The target was corrinoid adenosyltransferase, a bacterial protein.

Target sequence: MGASSTHGGDDGHTSVPGGGRLSKSHPRIEALGAVDELSAVIGLCRSHLENPELEASLRTIQQRLLILGSELAAEGDAVSRLPQRISAREVTELEEKLASTARRLPDLRAFVLSGGVPAAASLHVARTVCRRAERCVVRLHEETPLPGELRQYLNRLSDVLFAFARLVNQEAGVVDAEWRGSAET

Starting minibinder: MSLPERLMEKFFEAYKLLNGGPGISDVQDAAQIFRQGMLFGDDKDVLRYSLRSSRSIIEDMLENSSFSSEVDRSIREVLRLISEVEEEL

Computed backbone of the complex, before any changes:
Amino acid sequence: MGASSTHGGDDGHTSVPGGGRLSKSHPRIEALGAVDELSAVIGLCRSHLENPELEASLRTIQQRLLILGSELAAEGDAVSRLPQRISAREVTELEEKLASTARRLPDLRAFVLSGGVPAAASLHVARTVCRRAERCVVRLHEETPLPGELRQYLNRLSDVLFAFARLVNQEAGVVDAEWRGSAET
Amino acid sequence: MSLPERLMEKFFEAYKLLNGGPGISDVQDAAQIFRQGMLFGDDKDVLRYSLRSSRSIIEDMLENSSFSSEVDRSIREVLRLISEVEEEL
């Protein structure tokens, strides 16, 4: 990354004489890795998709995840130099996509059991990886405050991936497997 | 109906009310975690951990999203029942 050239891994206003370089298990590194993994799994989802609308949506989402990753990597003065950021607009894009997708789906009448055709199953994997990436961002925020939109984007993305998995199964003529409370359907 | 079973029904009611909208993954995950805790029967430590995990998900959901009054009330009823189940442990 071109913006990662900080002096000794620290900004100029902190007296961090004992401050070391980031460890590989540092929350920033964990969050970056989780977002990278999410993008990779979304790429796997795209390889299974035949629906060009959904494939294009996932490609746009991967582009937003590059922006989000750059934001997670930035420190000190590098933050002010970011060419793009995840803002409320990107979160609204996901909310609009979720609403439009949900209108194409029947009402939910039971909890969905993850699965179905390969594209749907991979979207459910992406959904769960997305939720883990969100937890990594929350952990990083506890040590280094972050804009709330980063977490909000990941949270909403998991709902979009859920809706996409349902839509993919529906388009394939596969009924989503279901479960309800303590009485299994 | 037992108190844990009533909590599962409350999760399901919130889930239906959300109907695939924002927060749907949060509710499904919280419900699934609690259900898994119920499946271990009399192990109160497993159930207590499951309740704590489910509560965390639902509390985060309320902090990070805005919902209609009806949805918000339903989600808060889930939290109230989580507390009631915890008190019986």

All structures and changes in binding described here came from a computational model that evaluated predicted interfaces, and none was measured.

## Candidate 1: G20L

Gly20, in the loop between the binder's first two helices, only grazed the target's Leu98 and Leu108. The predicted grip of the G20L variant neither tightened nor loosened. Leucine reached the target's Ala102, Leu105, Leu108, Phe162 and Ala163, but this extra hydrophobic contact brought no evident gain, and the starting design remained the current lead.

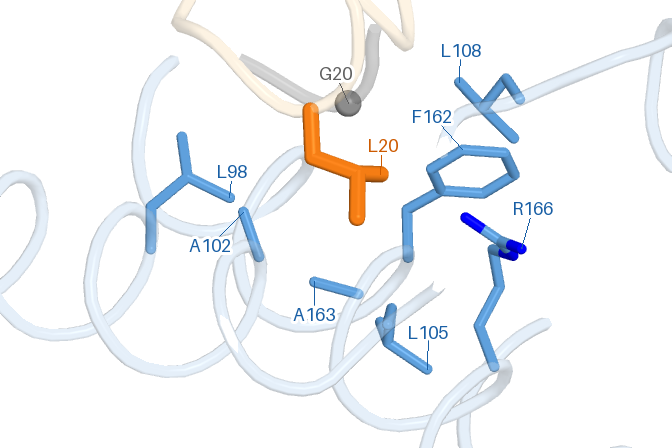
G20L near the target's Leu108 and Phe162, with the old side chain in gray, the new one in orange and target residues in blue. In every panel, a dashed line is a polar contact in that particular model; the text counts only contacts that most of the models share.

## Candidate 2: S25D+Q28L

In the binder's second helix, Ser25 lay against the target's Arg131 and hydrogen-bonded to its Asp159 and Ser158 backbone. The binder's Gln28 touched the target's Phe111 and hydrogen-bonded to its Val112 backbone. Predicted binding deteriorated sharply, and the pair was discarded.

Aspartate formed salt bridges with the target's Arg127 and Arg131, but of the earlier hydrogen bonds only the backbone link to Asp159 survived. Leucine kept the Phe111 contact but could not bond to Val112. Either loss may have mattered, as may placing a negative charge beside Asp159.

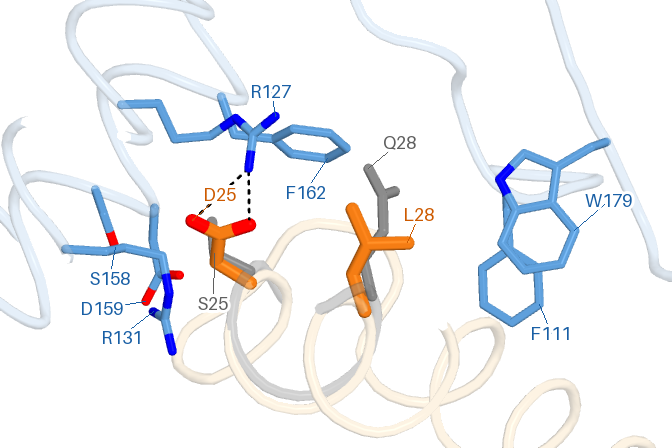
S25D+Q28L with the target's Phe111, Arg127, Arg131 and Asp159.

## Candidate 3: G20P+Q28F

These substitutions replaced the binder's lightly engaged Gly20 and its Gln28, the partner of the target's Val112 backbone. With G20P+Q28F, modelled binding came out far weaker than for the current lead, and neither was kept.

Proline touched the target's Ala102 and Phe162, and phenylalanine its Phe111, but the Val112 bond again disappeared. The binder's Asn19 and Ile24 also lost contacts with the target's Leu108. Proline may have distorted the loop, although its effect could not be separated from the loss of glutamine.

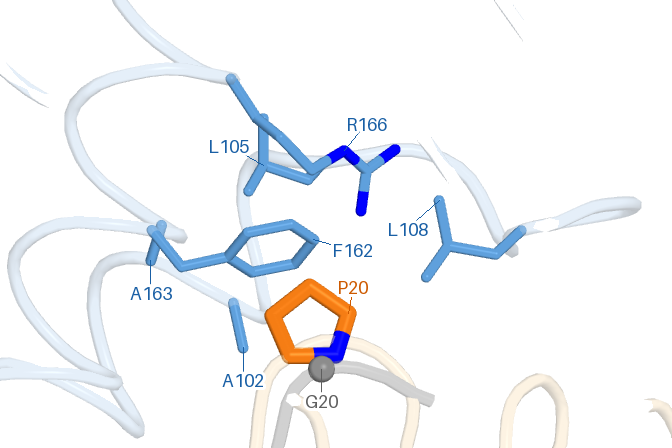
G20P with the target's Ala102, Leu108 and Phe162.

## Candidate 4: P22K+I24K

The binder's loop residue Pro22 rested on the target's Leu98 and Arg156, while its Ile24, at the start of the second helix, sat against the target's Leu108, Asp159 and Phe162. The predicted grip loosened greatly, and the pair was dropped. No reliable bound arrangement emerged, so new contacts could not be assigned. Introducing charges against a partly hydrophobic surface was a plausible cause.

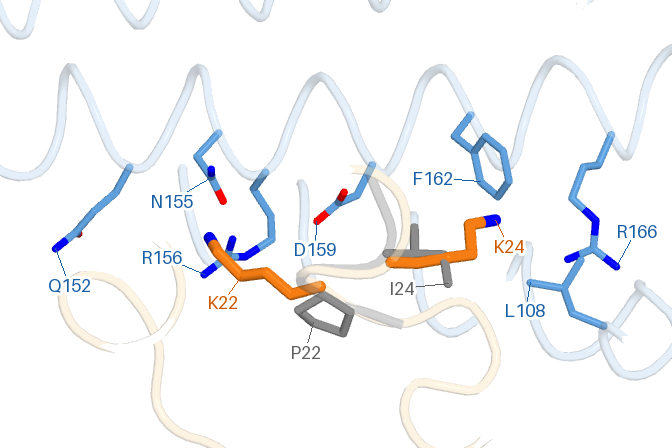
P22K+I24K laid onto the earlier design's pose, near the target's Leu108, Arg156 and Phe162.

## Candidate 5: G23L

The binder's Gly23 hydrogen-bonded through its backbone to the target's Asp159. Computed binding deteriorated severely with G23L, so glycine stayed. Leucine preserved that bond, but its neighbours suffered: the binder's Ile24 and Ser25 each lost an interaction with Asp159, and its Pro22 left the target's Arg156. The turn probably needed the small size or backbone freedom of glycine.

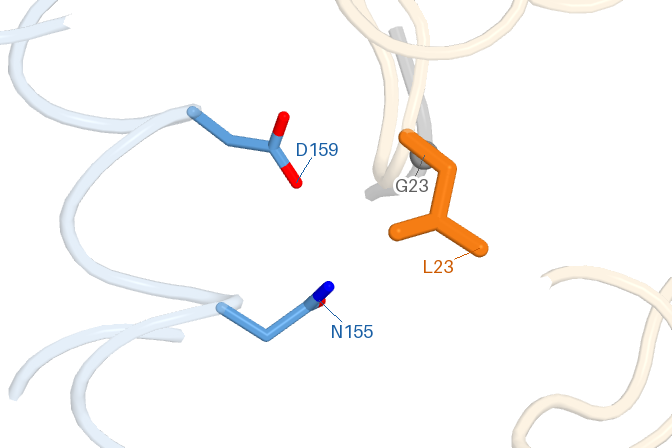
G23L beside the target's Asn155 and Asp159.

## Candidate 6: D26Y

Asp26, in the binder's second helix, formed a salt bridge with the target's Arg131 and a hydrogen bond with its Asn155. With D26Y, predicted binding came out about equal to that of the current lead, which was retained. Tyrosine lay against Arg131 and hydrogen-bonded to the target's Glu134 and Asn155. These gains may have offset the loss of the salt bridge and of a bond from the binder's Ser25 to the target's Asp159.

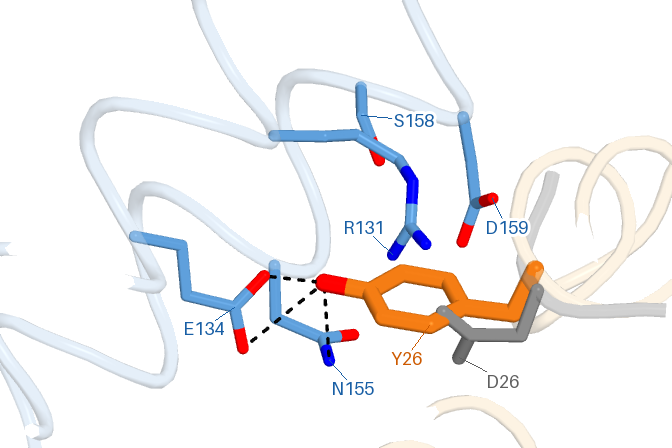
D26Y with the target's Arg131, Glu134 and Asn155.

## Candidate 7: I24K

Here lysine alone replaced the binder's Ile24, which contacted the target's Leu108, Asp159 and Phe162. The modelled grip loosened drastically, and the substitution was rejected. Again the binder could not be placed with confidence, so I24K was sufficient to disrupt the prediction without P22K. Possible pairing with Asp159 apparently could not compensate for putting a charge between two hydrophobic side chains.

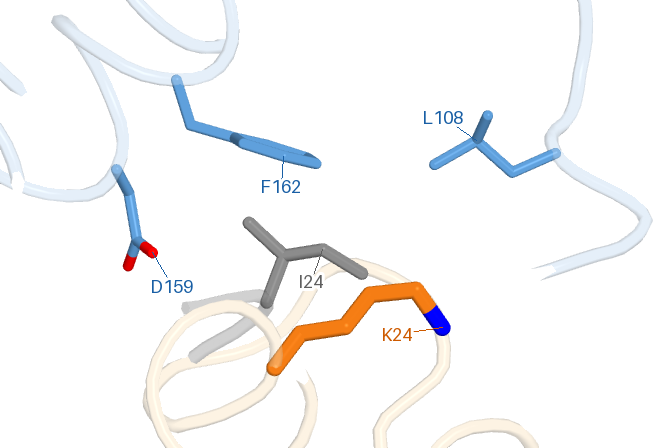
I24K with the target's Leu108, Asp159 and Phe162.

## Candidate 8: D60K

Asp60, in the binder's third helix, formed a salt bridge with the target's Arg151. Predicted binding held steady with D60K, and the current lead stood. Lysine touched the target's Val138 instead, while the binder's Asn64 exchanged its Arg151 contact for a backbone hydrogen bond to the target's Arg156. Tolerance of a charge reversal suggested that the bridge contributed little or was easily replaced.

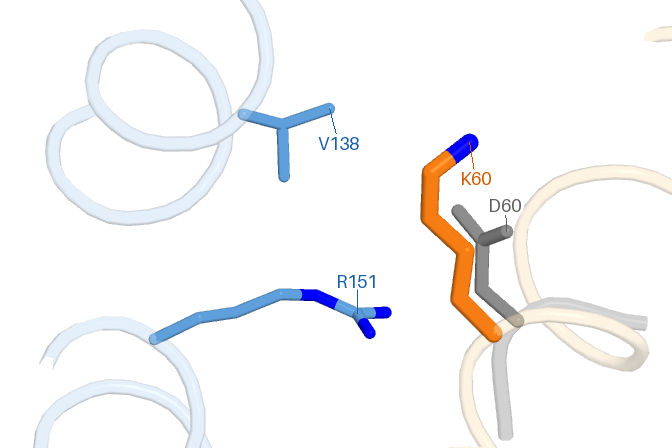
D60K near the target's Val138 and Arg151.

## Candidate 9: S74A

Ser74, in the binder's fourth helix, had no persistent contact with the target. With S74A, computed binding came out essentially unchanged, and serine was kept. Alanine made no lasting contact either, consistent with a position outside the interface.

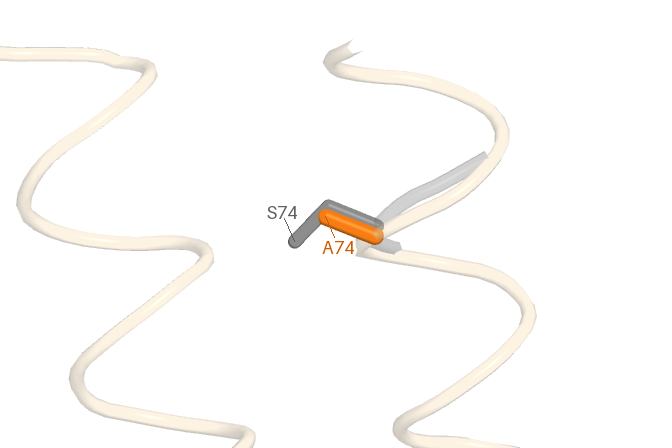
S74A, with no target residue close enough to be drawn.

## Candidate 10: P22I

This substitution returned to the binder's Pro22, which lay on the target's Leu98 and Arg156. The predicted grip tightened, and the P22I variant became the current lead.

Isoleucine kept the Arg156 contact and touched the target's Glu95 in place of Leu98. Farther away, the binder's Glu9 gained a salt bridge to the target's Arg180, and its Arg35 hydrogen-bonded to the target's Gly181 backbone. Removing the proline ring may have let the binder settle differently.

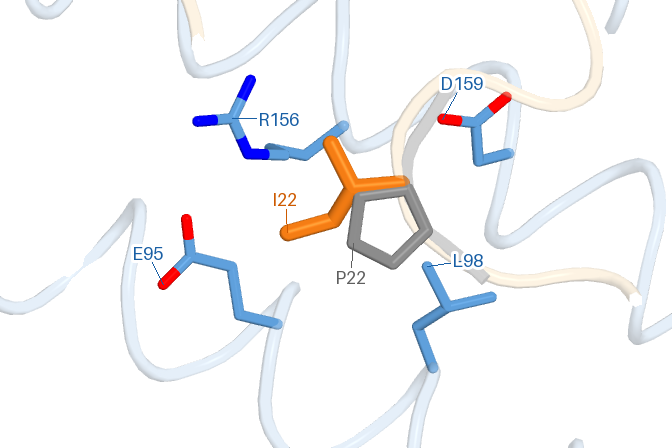
P22I with the target's Glu95, Leu98 and Arg156.

## Candidate 11: F12L

In the current lead, Phe12 of the binder's first helix contacted the target's Phe111 and Arg180. Modelled binding improved with F12L, which was carried forward alongside P22I.

Leucine fitted against the target's Ala110 and Phe111, and the binder's Lys16 reached the target's Arg109. The recently gained bonds to Arg180 and Gly181 vanished, as did that between the binder's Asp26 and the target's Asn155. The smaller hydrophobic side chain perhaps seated the helix well enough to outweigh those losses.

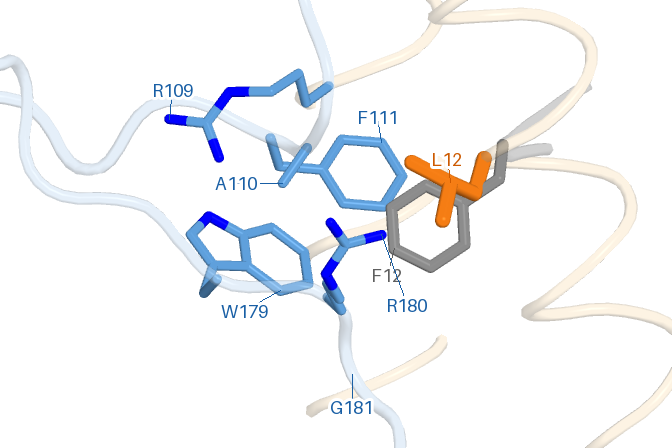
F12L with the target's Arg109, Ala110, Phe111 and Arg180.

## Candidate 12: Y15F

Tyr15, also in the binder's first helix, lay against the target's Leu108, Ala110 and Phe111 and hydrogen-bonded to its Val112 backbone. With Y15F, predicted binding came out level with the current lead, and tyrosine remained. Phenylalanine lost the hydrogen bond but kept the packing and added the target's Phe162, suggesting that the ring mattered more than the hydroxyl.

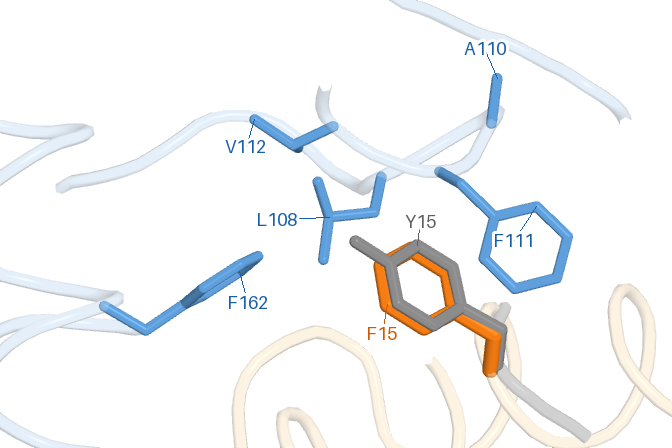
Y15F with the target's Leu108, Phe111, Val112 and Phe162.

## Candidate 13: N64E

Asn64, in the binder's third helix, touched and hydrogen-bonded to the target's Arg151. The computed grip of the N64E variant was neither tighter nor looser, so it was not adopted. Glutamate formed a salt bridge with the same arginine, probably exchanging one polar interaction for another of similar value.

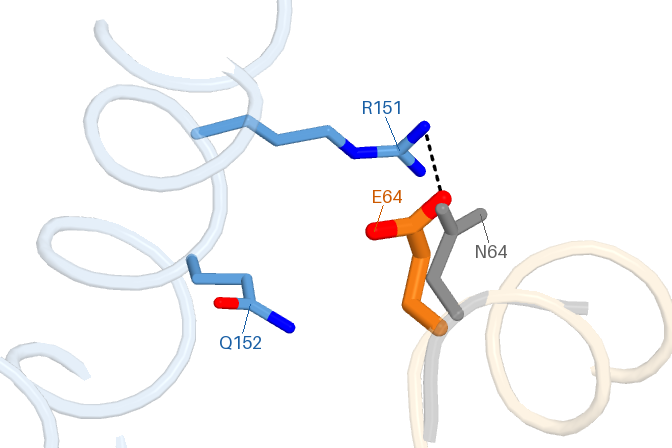
N64E beside the target's Arg151 and Gln152.

## Candidate 14: N19S

The binder's loop residue Asn19 hydrogen-bonded to the target's Asp107 and to its Leu108 backbone. Predicted binding held steady with N19S, leaving the current lead in place. Serine lost both bonds and only brushed the target's Ala102 and Asp107, while the binder's Asp26 recovered its bond to the target's Asn155. The asparagine's bonds may have been worth little more than bonds to water.

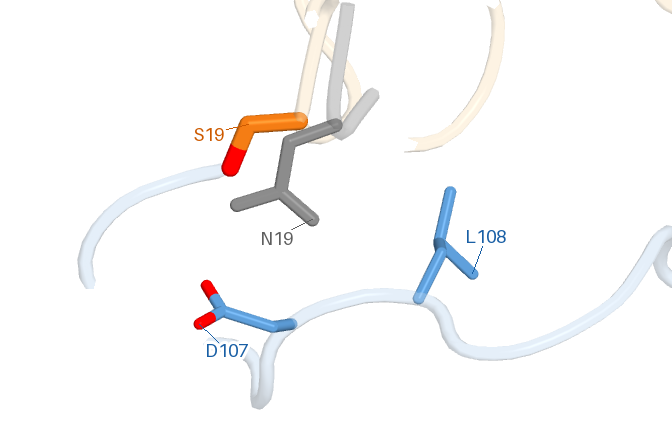
N19S near the target's Asp107 and Leu108.

## Candidate 15: S25T+Q32E

The binder's Ser25 now touched the target's Arg131 and hydrogen-bonded to its Asp159, while Gln32, farther along the same helix, rested on the target's Trp179. With S25T+Q32E, modelled binding came out stronger, and both substitutions joined the current lead.

Threonine contacted the target's Arg127, Arg131, Ser158 and Phe162 and hydrogen-bonded to Arg131, Ser158 and Asp159. Glutamate simply maintained the Trp179 contact. Unlike the earlier aspartate, threonine retained a hydroxyl while adding a methyl group, a plausible source of the gain, although neither substitution was tested alone.

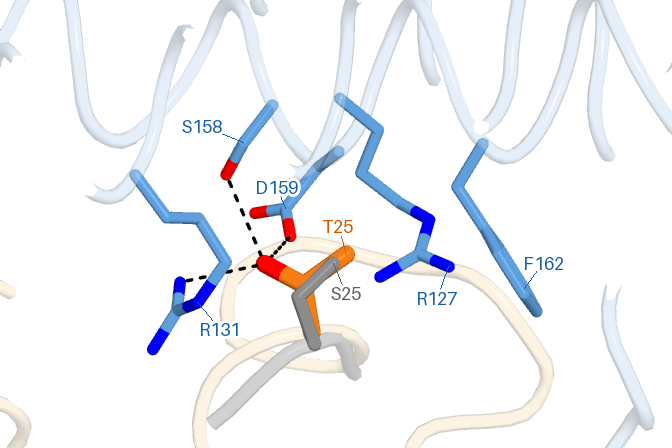
S25T with the target's Arg127, Arg131, Ser158, Asp159 and Phe162.

## Candidate 16: I22L+I24L

The binder's Ile22 touched the target's Glu95 and Arg156, and its Ile24 the target's Leu108, Asp159 and Phe162. The predicted grip of the I22L+I24L variant loosened, and both isoleucines were retained.

The binder's Leu22 shifted from Glu95 to Leu98, and its Leu24 traded packing on Asp159 for a backbone hydrogen bond. Its Thr25 no longer packed against the target's Ser158. Because hydrophobicity was largely conserved, side-chain shape probably mattered at one or both positions.

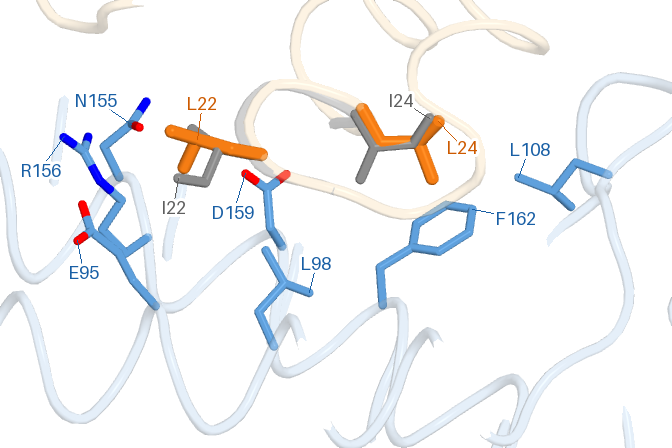
I22L+I24L with the target's Glu95, Leu98, Leu108, Arg156 and Phe162.

## The final design

The best design was candidate 15, which combined F12L+P22I+S25T+Q32E. It had a confidently modelled interface and was predicted to bind far better than the starting design.

Final sequence: MSLPERLMEKFLEAYKLLNGGIGITDVQDAAEIFRQGMLFGDDKDVLRYSLRSSRSIIEDMLENSSFSSEVDRSIREVLRLISEVEEEL

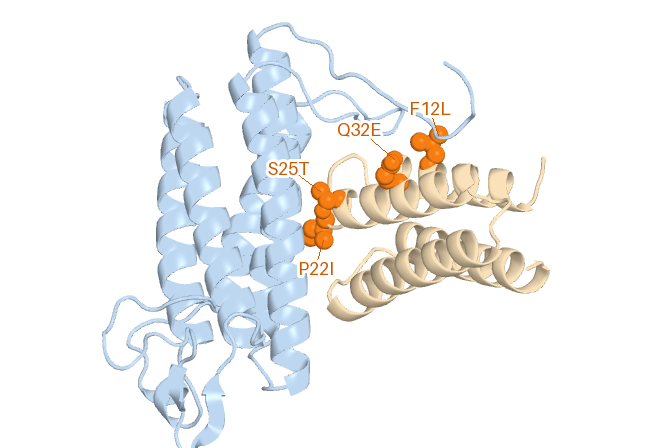
The final complex, with the target in pale blue, the binder in pale orange and side chains that differ from the start as orange spheres.

## What the predictions favored

The core of the interface appeared to be binder positions 22 to 25, set against the target's Leu108, Arg156, Asp159 and Phe162. The predictions favored isoleucine at 22 and 24, glycine at 23 and a small hydroxyl-bearing residue at 25, with threonine succeeding in combination with Glu32. Along the target's Leu108 to Val112 loop, they favored leucine over phenylalanine at binder position 12 and accepted either tyrosine or phenylalanine at 15. Both variants that removed the binder's Gln28 and its bond to the target's backbone fared poorly, though each carried another substitution.

The clearest things to avoid were lysine at binder position 24 and a bulky residue such as leucine at 23. Aspartate at 25, proline at 20 and the paired leucines at 22 and 24 were suspect, but were tested only in combination. Binder positions 19, 26, 60, 64 and 74 tolerated the substitutions tried, as did 20 with leucine. Overall, predicted binding appeared to depend more on a close fit around the target's Asp159 and its neighbouring hydrophobic residues than on additional salt bridges.